Side-chain swaps in a minibinder against recombination endonuclease VII

The starting design was a 64-residue helical minibinder modelled against recombination endonuclease VII from Pseudomonadota. Nothing was measured in a laboratory; all structures and outcomes were computed predictions.

Target sequence: MKSQKYSKIPTQEDLQNFSGMHCARLYRGAVESRWKCPSSGRTAQQLVRWTEIKGPSFRARFGDEHGMGFSVSLTRHHCHGHGRFLETLICGDCNSADGAAKRKLKLPKDWSFSAEEIRQFVSVKPYSGATYIDYETAMSIYRLNS

Starting binder sequence: MMTAKEIIRDAIDHDDDLDDEEKAAAKADLADARTYDDFQELFDDYGFPDFMTSGLLELIEEEQ

Co-folded model of the target and the binder:
């Protein structure tokens, strides 16, 4: 079980002023379409969470004020050419949890759980990046569908 | 004059949410990263925040 980092709940102003350069277009589209992550069940706004970078090198290079802030991640989750499922948009936390489950369980590198499969073994709360992964369930799903 | 990879490695090393196995995997992927797309995939896989990655991607482009 991973400890939760400091968590700050975004205000409406924080959500409107959020500027995620990496995925800004995807985030805005997800908000406008009222998208919900098919894995975590969260809205785009509920993906926003406070993140603190603990390593000193980033702050030394870019300034202390840039070492923390609200962040969001959205990913087009795809099947690595095996055709098991269609590409879909999921939250980055669930995409990272898919990778973490594969590494922990030593599954083939080209395996990916579908969004519906991830939903069965990953939990993450609104405004948080901290995932809970049920590895026993993930392994059972892999054995059933591989 | 720290490189983008040195900054990323430091961030991985200090990430309290990654266990030792996950840190080793992230550093292996970092060592193999060469293209802009490689770094974006790494940032997505390990949950790097947008406020960090935008500056790092600019630095990566300057280094090339």
């Amino acid at each position: 079980m991973k400890s939760q980092k400091y968590s700050k709940i975004p205000t409406q102003e924080d959500l409107q002023n959020f500027s995620g350069m990496h995925c800004a277009r995807l985030y805005r589209g997800a908000v406008e379409s009222r998208w919900k992550c098919p894995s975590s069940g969260r809205t785009a706004q509920q993906l926003v969470r406070w993140t603190e970078i603990k390593g000193p090198s980033f702050r030394a290079r870019f300034g202390d004020e840039h070492g923390m802030g609200f962040s969001v991640s959205l990913t087009r989750h795809h099947c690595h050419g095996h055709g098991r499922f269609l590409e879909t948009l999921i939250c980055g936390d669930c995409n990272s949890a898919d990778g973490a489950a594969k590494r922990k369980l030593k599954l083939p590198k080209d395996w990916s759980f579908s969004a519906e499969e991830i939903r069965q073994f990953v939990s993450v709360k609104p405004y948080s990046g901290a995932t809970y992964i049920d590895y026993e369930t993930a392994m059972s799903i892999y054995r059933l569908n591989s | 004059m720290m490189t983008a990879k040195e900054i990323i490695r430091d961030a991985i090393d200090h990430d309290d949410d990654l266990d030792d196995e996950e840190k080793a995997a992230a550093k292996a992927d970092l060592a193999d990263a060469r293209t802009y797309d490689d770094f974006q995939e790494l940032f997505d896989d390990y949950g790097f925040p947008d406020f960090m990655t935008s500056g790092l991607l600019e630095l990566i482009e300057e280094e090339q």

The binder's first helix lay along target residues K54 to R61, with binder D10 hydrogen-bonded to target S57. Its third helix reached target S96 and R103, while its fourth set F51, M52, L56 and L59 against a largely nonpolar surface including target I53, F58, F62 and M68. Below, residues belong to the binder unless marked as the target's. The starting design was the first running best.

1. The first mutant combined D10E, L18I, Q40E and D44M. D10 had hydrogen-bonded to target S57 and the D44 backbone to target S96; Q40 grazed target H22, and L18 had no stable partner. Introduced together, the swaps were a large predicted setback for binding. No reliable complex emerged. The longer glutamate may have overshot target S57, but no swap was isolated.

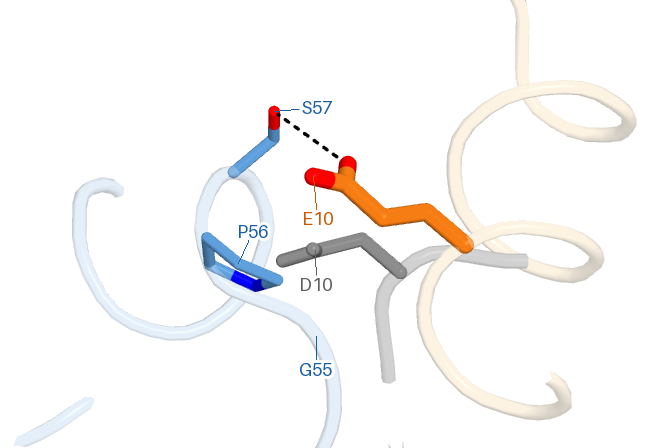
D10E beside target G55, P56 and S57, with the old side chain gray, the new one orange and target residues blue. Here and below, any dashes link polar atoms that lie close in one sampled model; the description keeps to bonds found in a majority of the models.

2. Next came D17K, F51R, G55H and L59F. D17 had paired with target K5, F51 lay against target I53, M68 and neighbors, and G55 and L59 met target F62, the glycine only faintly. Predicted binding strength was higher than for the running best, and all four swaps were carried forward. K17 lost the salt bridge, but R51 hydrogen-bonded to the backbone of target E65, M68 and F70. H55 contacted target F58 and F62 and hydrogen-bonded to target H66, while F59 added target R61. Filling the space above glycine and giving backbone carbonyls a donor probably helped, though the credit cannot be divided.

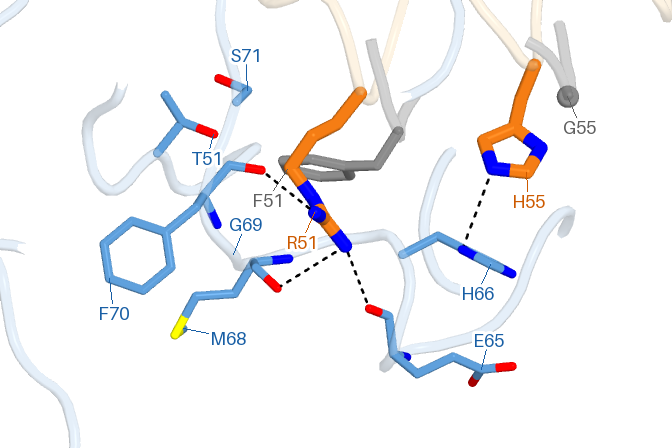
F51R and G55H with target T51, E65, H66 and M68 to S71.

3. S54H replaced a serine resting against target H22. This mutant was a stronger predicted binder and became the running best. H54 touched both target M21 and H22, and new hydrogen bonds joined Q40 to target H22 and D50 to the target M21 backbone. The larger ring plausibly covered this loop better and steadied its neighbors.

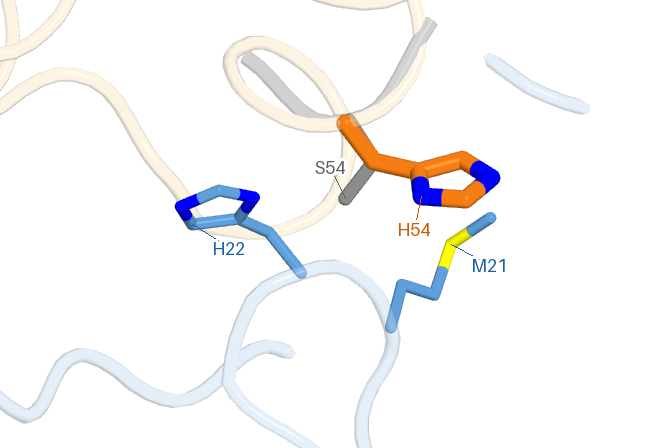
S54H beside target M21 and H22.

4. This mutant carried D16E, Y36K, Y46V and D50E. D16 had paired with target K54, Y36 brushed target H22, Y46 leaned on target R103, and D50 hydrogen-bonded to the target backbone from M21 to C23. According to the prediction, it bound far worse than the running best. The binder shifted, E16 lost the salt bridge, and K36 and V46 had no stable partners. E50 bonded to target S19 instead, suggesting that glutamate was too long for the aspartate's site.

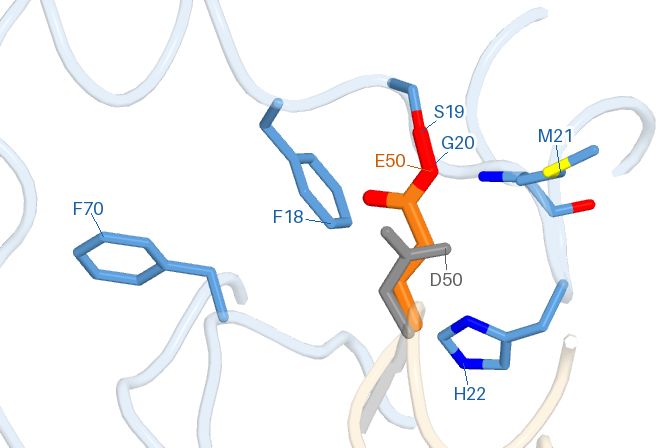
D50E in superimposed designs, with target F18 to H22 and F70.

5. R51N, H54S, H55L and F59L were made together. R51 had bonded to the backbone of target H66 and F70, H54 covered target M21 and H22, H55 bonded to target H66, and F59 met target R61 and F62. The set was a major setback for predicted binding. N51 made only glancing contacts, L55 lacked the hydrogen bond, and S54 and L59 lost target M21 and R61, respectively. The smaller side chains probably left this face underfilled.

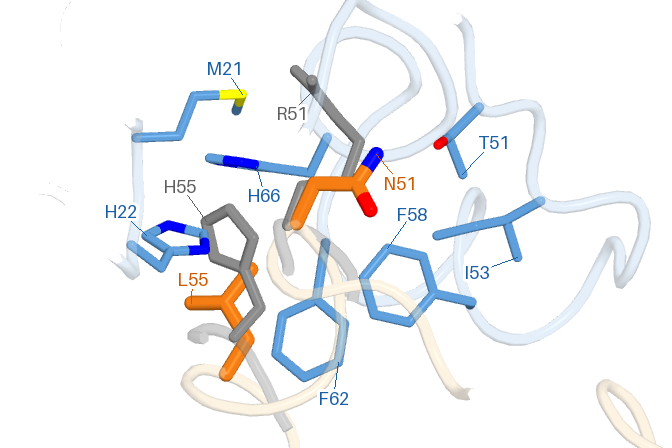
R51N and H55L with target M21, H22, T51, I53, F58, F62 and H66.

6. P49N altered the loop proline that lay against target T51. Computed binding strength was far lower than for the running best, even though N49 hydrogen-bonded to that threonine. The contacts do not explain the loss; proline's rigidity may have positioned the fourth helix.

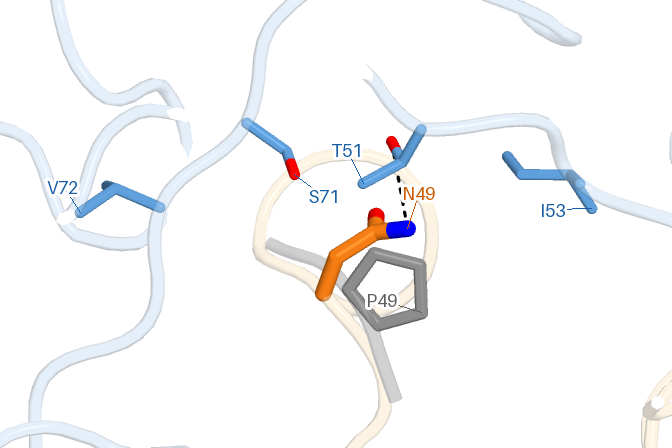
P49N near target T51, I53, S71 and V72.

7. M52A shortened a side chain nestled against target I53 and F58. The mutant was a much weaker predicted binder. A52 still touched both and gained a backbone hydrogen bond to target H66, but the binder moved, breaking links to target H22, T75 and K106. Methionine's bulk apparently set how the helix was seated.

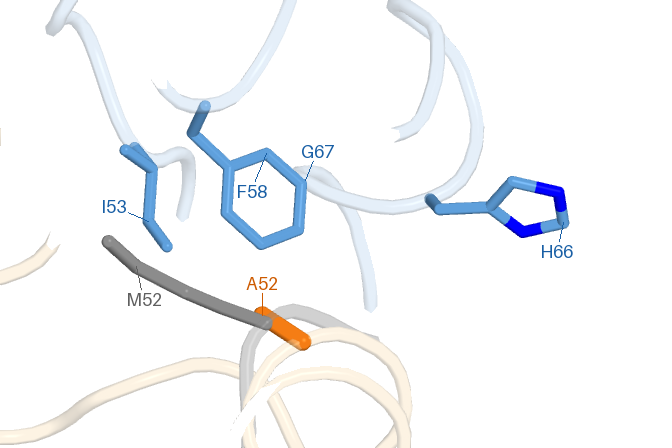
M52A in superimposed designs, with target I53, F58, H66 and G67.

8. D29W, Y46F, H54T and L57S followed. D29 had paired with target K109, Y46 met target R103, H54 covered target M21 and H22, and L57 skimmed the latter. The mutant was predicted to bind far worse than the running best. Its placement was uncertain, so losing the charge pair or the histidine ring remained only possible causes.

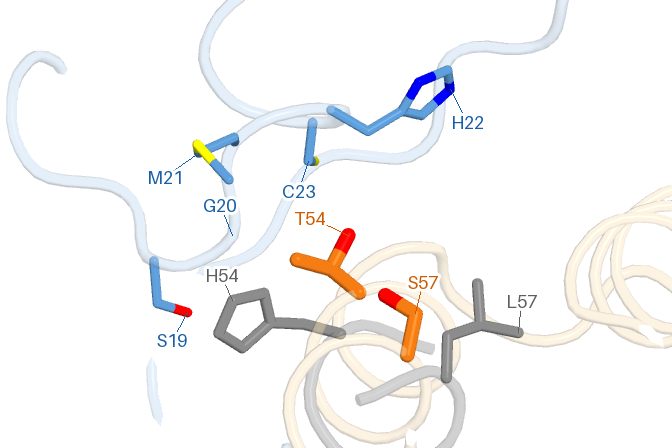
H54T and L57S beside target S19 to C23.

9. D50P replaced the aspartate bonded to the target backbone from M21 to C23. The swap was a setback for predicted binding. P50 touched only target V72 and S73, and the neighboring contacts of Q40 and T53 with target H22 disappeared. Proline's ring cannot accept hydrogen bonds, which probably released this loop.

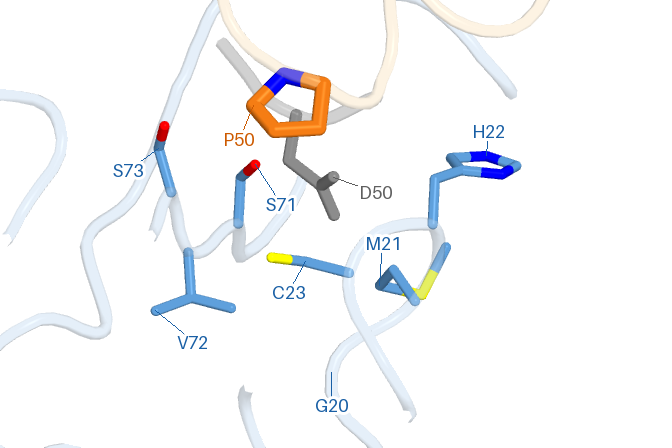
D50P with target G20 to C23 and S71 to S73.

10. This mutant combined I7F, D10Q, H14M and L57E. I7 had contacted target S57, F58 and R61, D10 bonded to target S57, H14 lay along target K54 to P56, and L57 grazed target H22. Expected binding strength was far below that of the running best. No dependable arrangement was found, perhaps because the first helix's main contacts all changed at once.

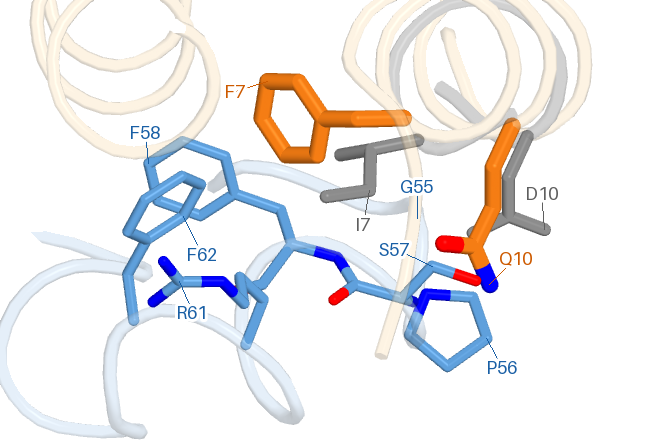
D10Q and I7F in superimposed designs, with target G55 to F58, R61 and F62.

11. Y36F, D50E, T53V and F59L came next. Y36 had touched target H22 lightly and T53 more fully, D50 held the backbone of that loop, and F59 met target R61 and F62. The mutant was a far weaker predicted binder, with no trustworthy placement. D50E was again a suspect, although it was not isolated.

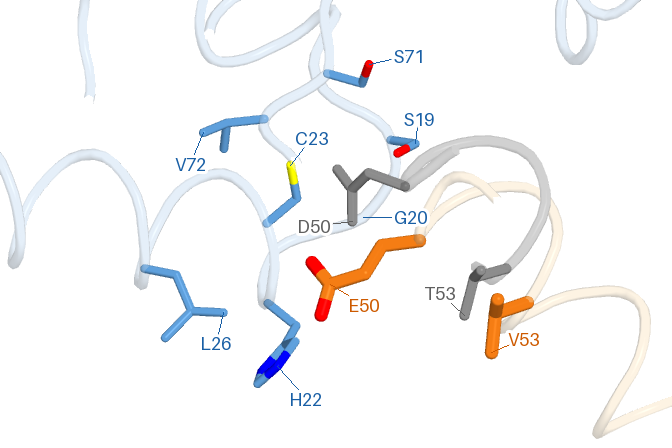
D50E and T53V near target S19, G20, H22, C23, L26, S71 and V72.

12. Y46F, R51I, H55Y and F59L changed residues that met target R103, the backbone of target H66 and F70, the target H66 side chain, and target R61 and F62, respectively. According to the prediction, the mutant bound worse than the running best. F46 kept its contact, and Y55 retained the aromatic contacts and the bond to target H66. The likelier costs were I51, whose side chain cannot donate hydrogen bonds, and L59, which fell short of target R61.

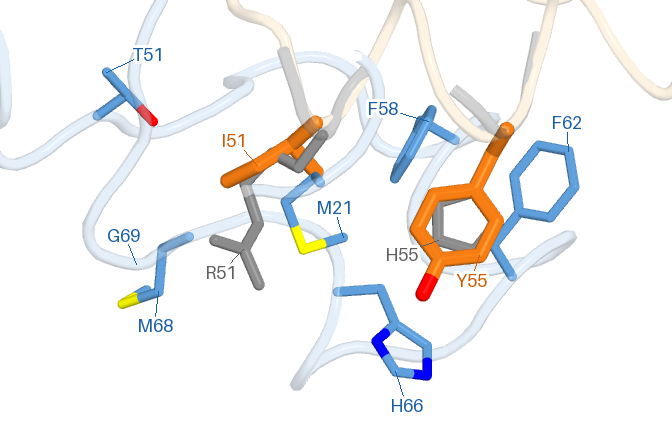
R51I and H55Y with target M21, T51, F58, F62, H66, M68 and G69.

13. E41Q, F48V, D50S and L57M were combined. E41, F48 and L57 had only brushed target H80, S73 and H22, respectively, whereas D50 gripped the target M21 to C23 loop. The swaps were a large predicted setback, and the complex could not be modelled reliably. Uncharged serine may have held the loop poorly, or smaller V48 may have loosened the binder's fold.

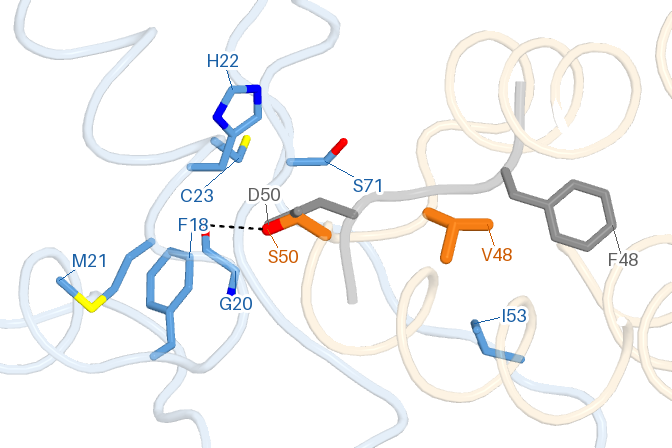
D50S and F48V near target F18, G20 to C23, I53 and S71.

14. This mutant carried A11V, E41Q, Y46R and F59Y. A11 and E41 had skimmed target G55 and H80, Y46 lay against target R103, and F59 against target R61 and F62. Predicted binding strength was much lower than for the running best. The binder repositioned: V11 reached target I53 and F58, Q41 bonded to target T75 and R76, and Y59 kept its partners. R46 bonded to target R49 and S96 but sat near target K5, so charge repulsion may have contributed.

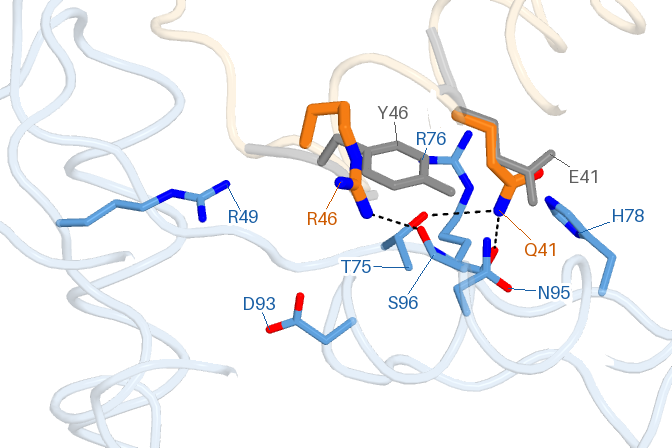
Y46R and E41Q in superimposed designs, with target R49, T75, R76, H78, D93, N95 and S96.

15. A11L enlarged the alanine that grazed target G55. The mutant was predicted to be about as effective a binder as the running best and was not kept. L11 reached target F58, and I7 gained target F62. There was apparently room for leucine, but little benefit in filling it.

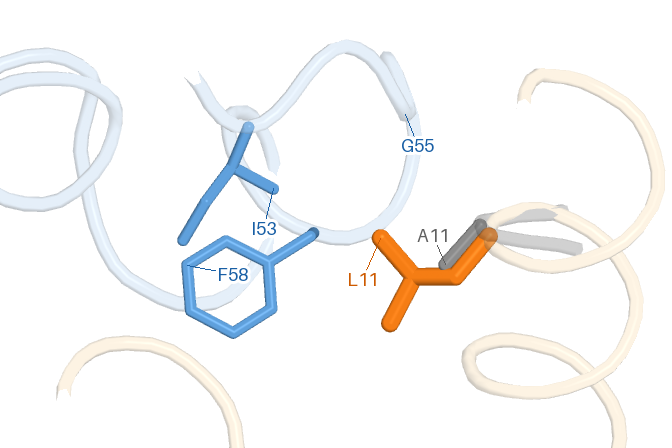
A11L beside target I53, G55 and F58.

16. I7F, Q40K, G47D and D50E were introduced together. I7 had met target S57, F58 and R61, Q40 bonded to target H22, G47 brushed target S96, and D50 held the target M21 to C23 backbone. The mutant was predicted to bind far worse, and its position was unresolved. Replacing a loop glycine may have added strain to the disturbance around target H22.

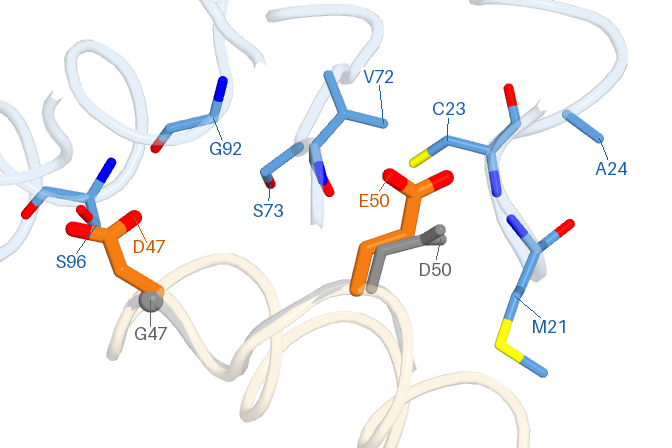
D50E and G47D in superimposed designs, with target M21, C23, A24, V72, S73, G92 and S96.

17. I7F was next joined by E22D, A25E and Q40A. I7 had rested on target S57, F58 and R61, E22 paired with target R103, A25 grazed that arginine, and Q40 bonded to target H22. The combination was a major predicted setback for binding. D22 kept the salt bridge and E25 contacted target R103, but F7 lost target F58 and A40 lost its partner. Either loss could have contributed.

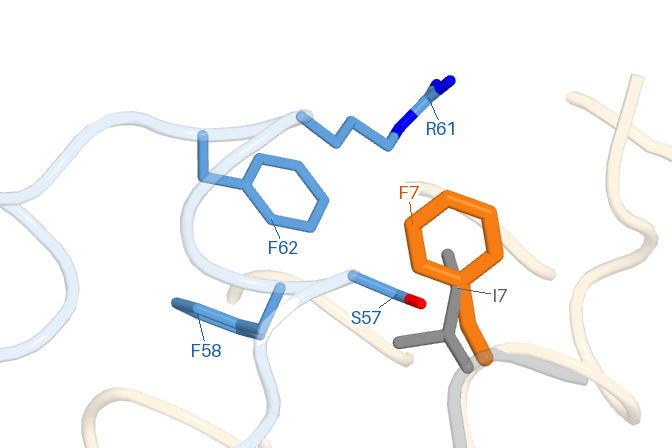
I7F with target S57, F58, R61 and F62.

18. D44S, D50N, R51Q and M52F followed. D44 had bonded to target T75 and N95, D50 and R51 to the target backbone, and M52 sat against target I53 and F58. Computed binding strength was far lower than for the running best, with no credible complex. Neutral amides may have been poor substitutes for the charged anchors, though the cause was not isolated.

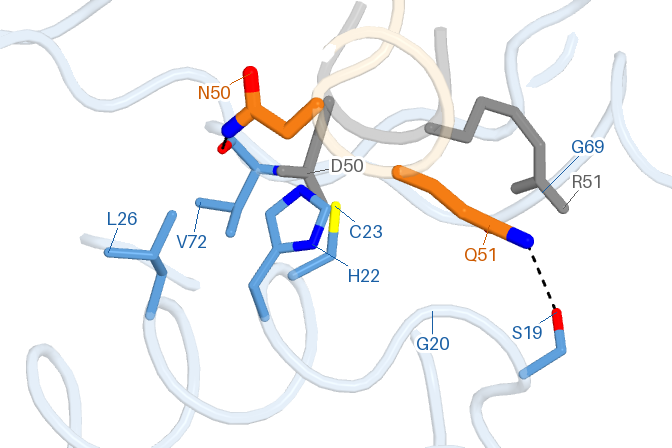
R51Q and D50N near target S19, G20, H22, C23, L26, G69 and V72.

19. E22Y replaced the glutamate paired with target R103. The mutant was a much weaker predicted binder. Y22 lay against target A100 instead, and the links from E21, Q40 and D44 to target K106, H22 and T75 were lost. A nonpolar contact apparently could not replace charge pairing on this basic helix.

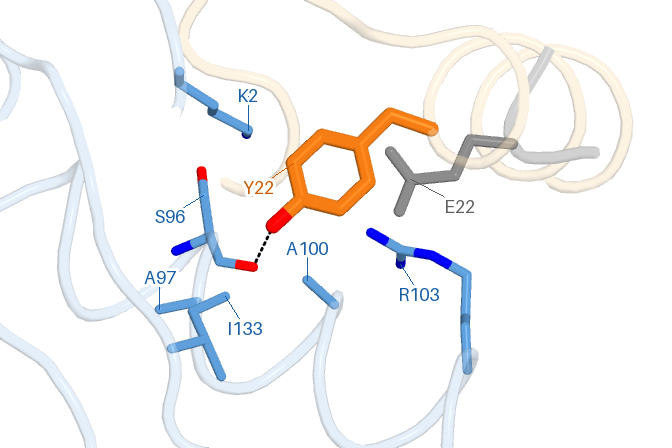
E22Y with target K2, S96, A97, A100, R103 and I133.

The best design overall was mutant 3, carrying D17K, F51R, S54H, G55H and L59F. It was predicted to bind far better than the starting design, with a confidently modelled interface.

Final binder sequence: MMTAKEIIRDAIDHDDKLDDEEKAAAKADLADARTYDDFQELFDDYGFPDRMTHHLLEFIEEEQ

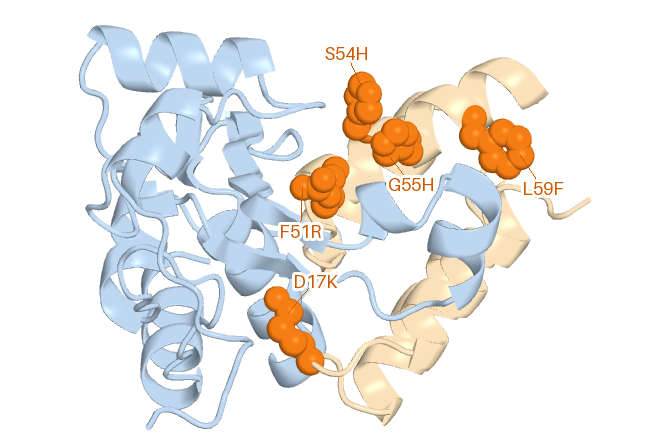
The final complex, with the target pale blue, the binder pale orange and side chains that differ from the start as orange spheres.

Against this target, the predictions favor an interface centered on the fourth helix and the proline before it. Single swaps supported rigid P49, a short hydrogen-bond acceptor such as D50 for the target M21 to C23 backbone, bulky nonpolar M52 against target I53 and F58, and a histidine ring at 54 over target M21 and H22. They also supported an acid at 22, facing target R103.

Grouped swaps suggested, less firmly, a long hydrogen-bond donor at 51, a polar aromatic at 55 and an aromatic at 59 around target F62 and H66. I7 and D10 appeared to suit the patch at target S57. The predictions argue against shrinking these fourth-helix side chains, lengthening D50 or placing a positive charge at 46, and extra bulk at 11 offered no expected gain.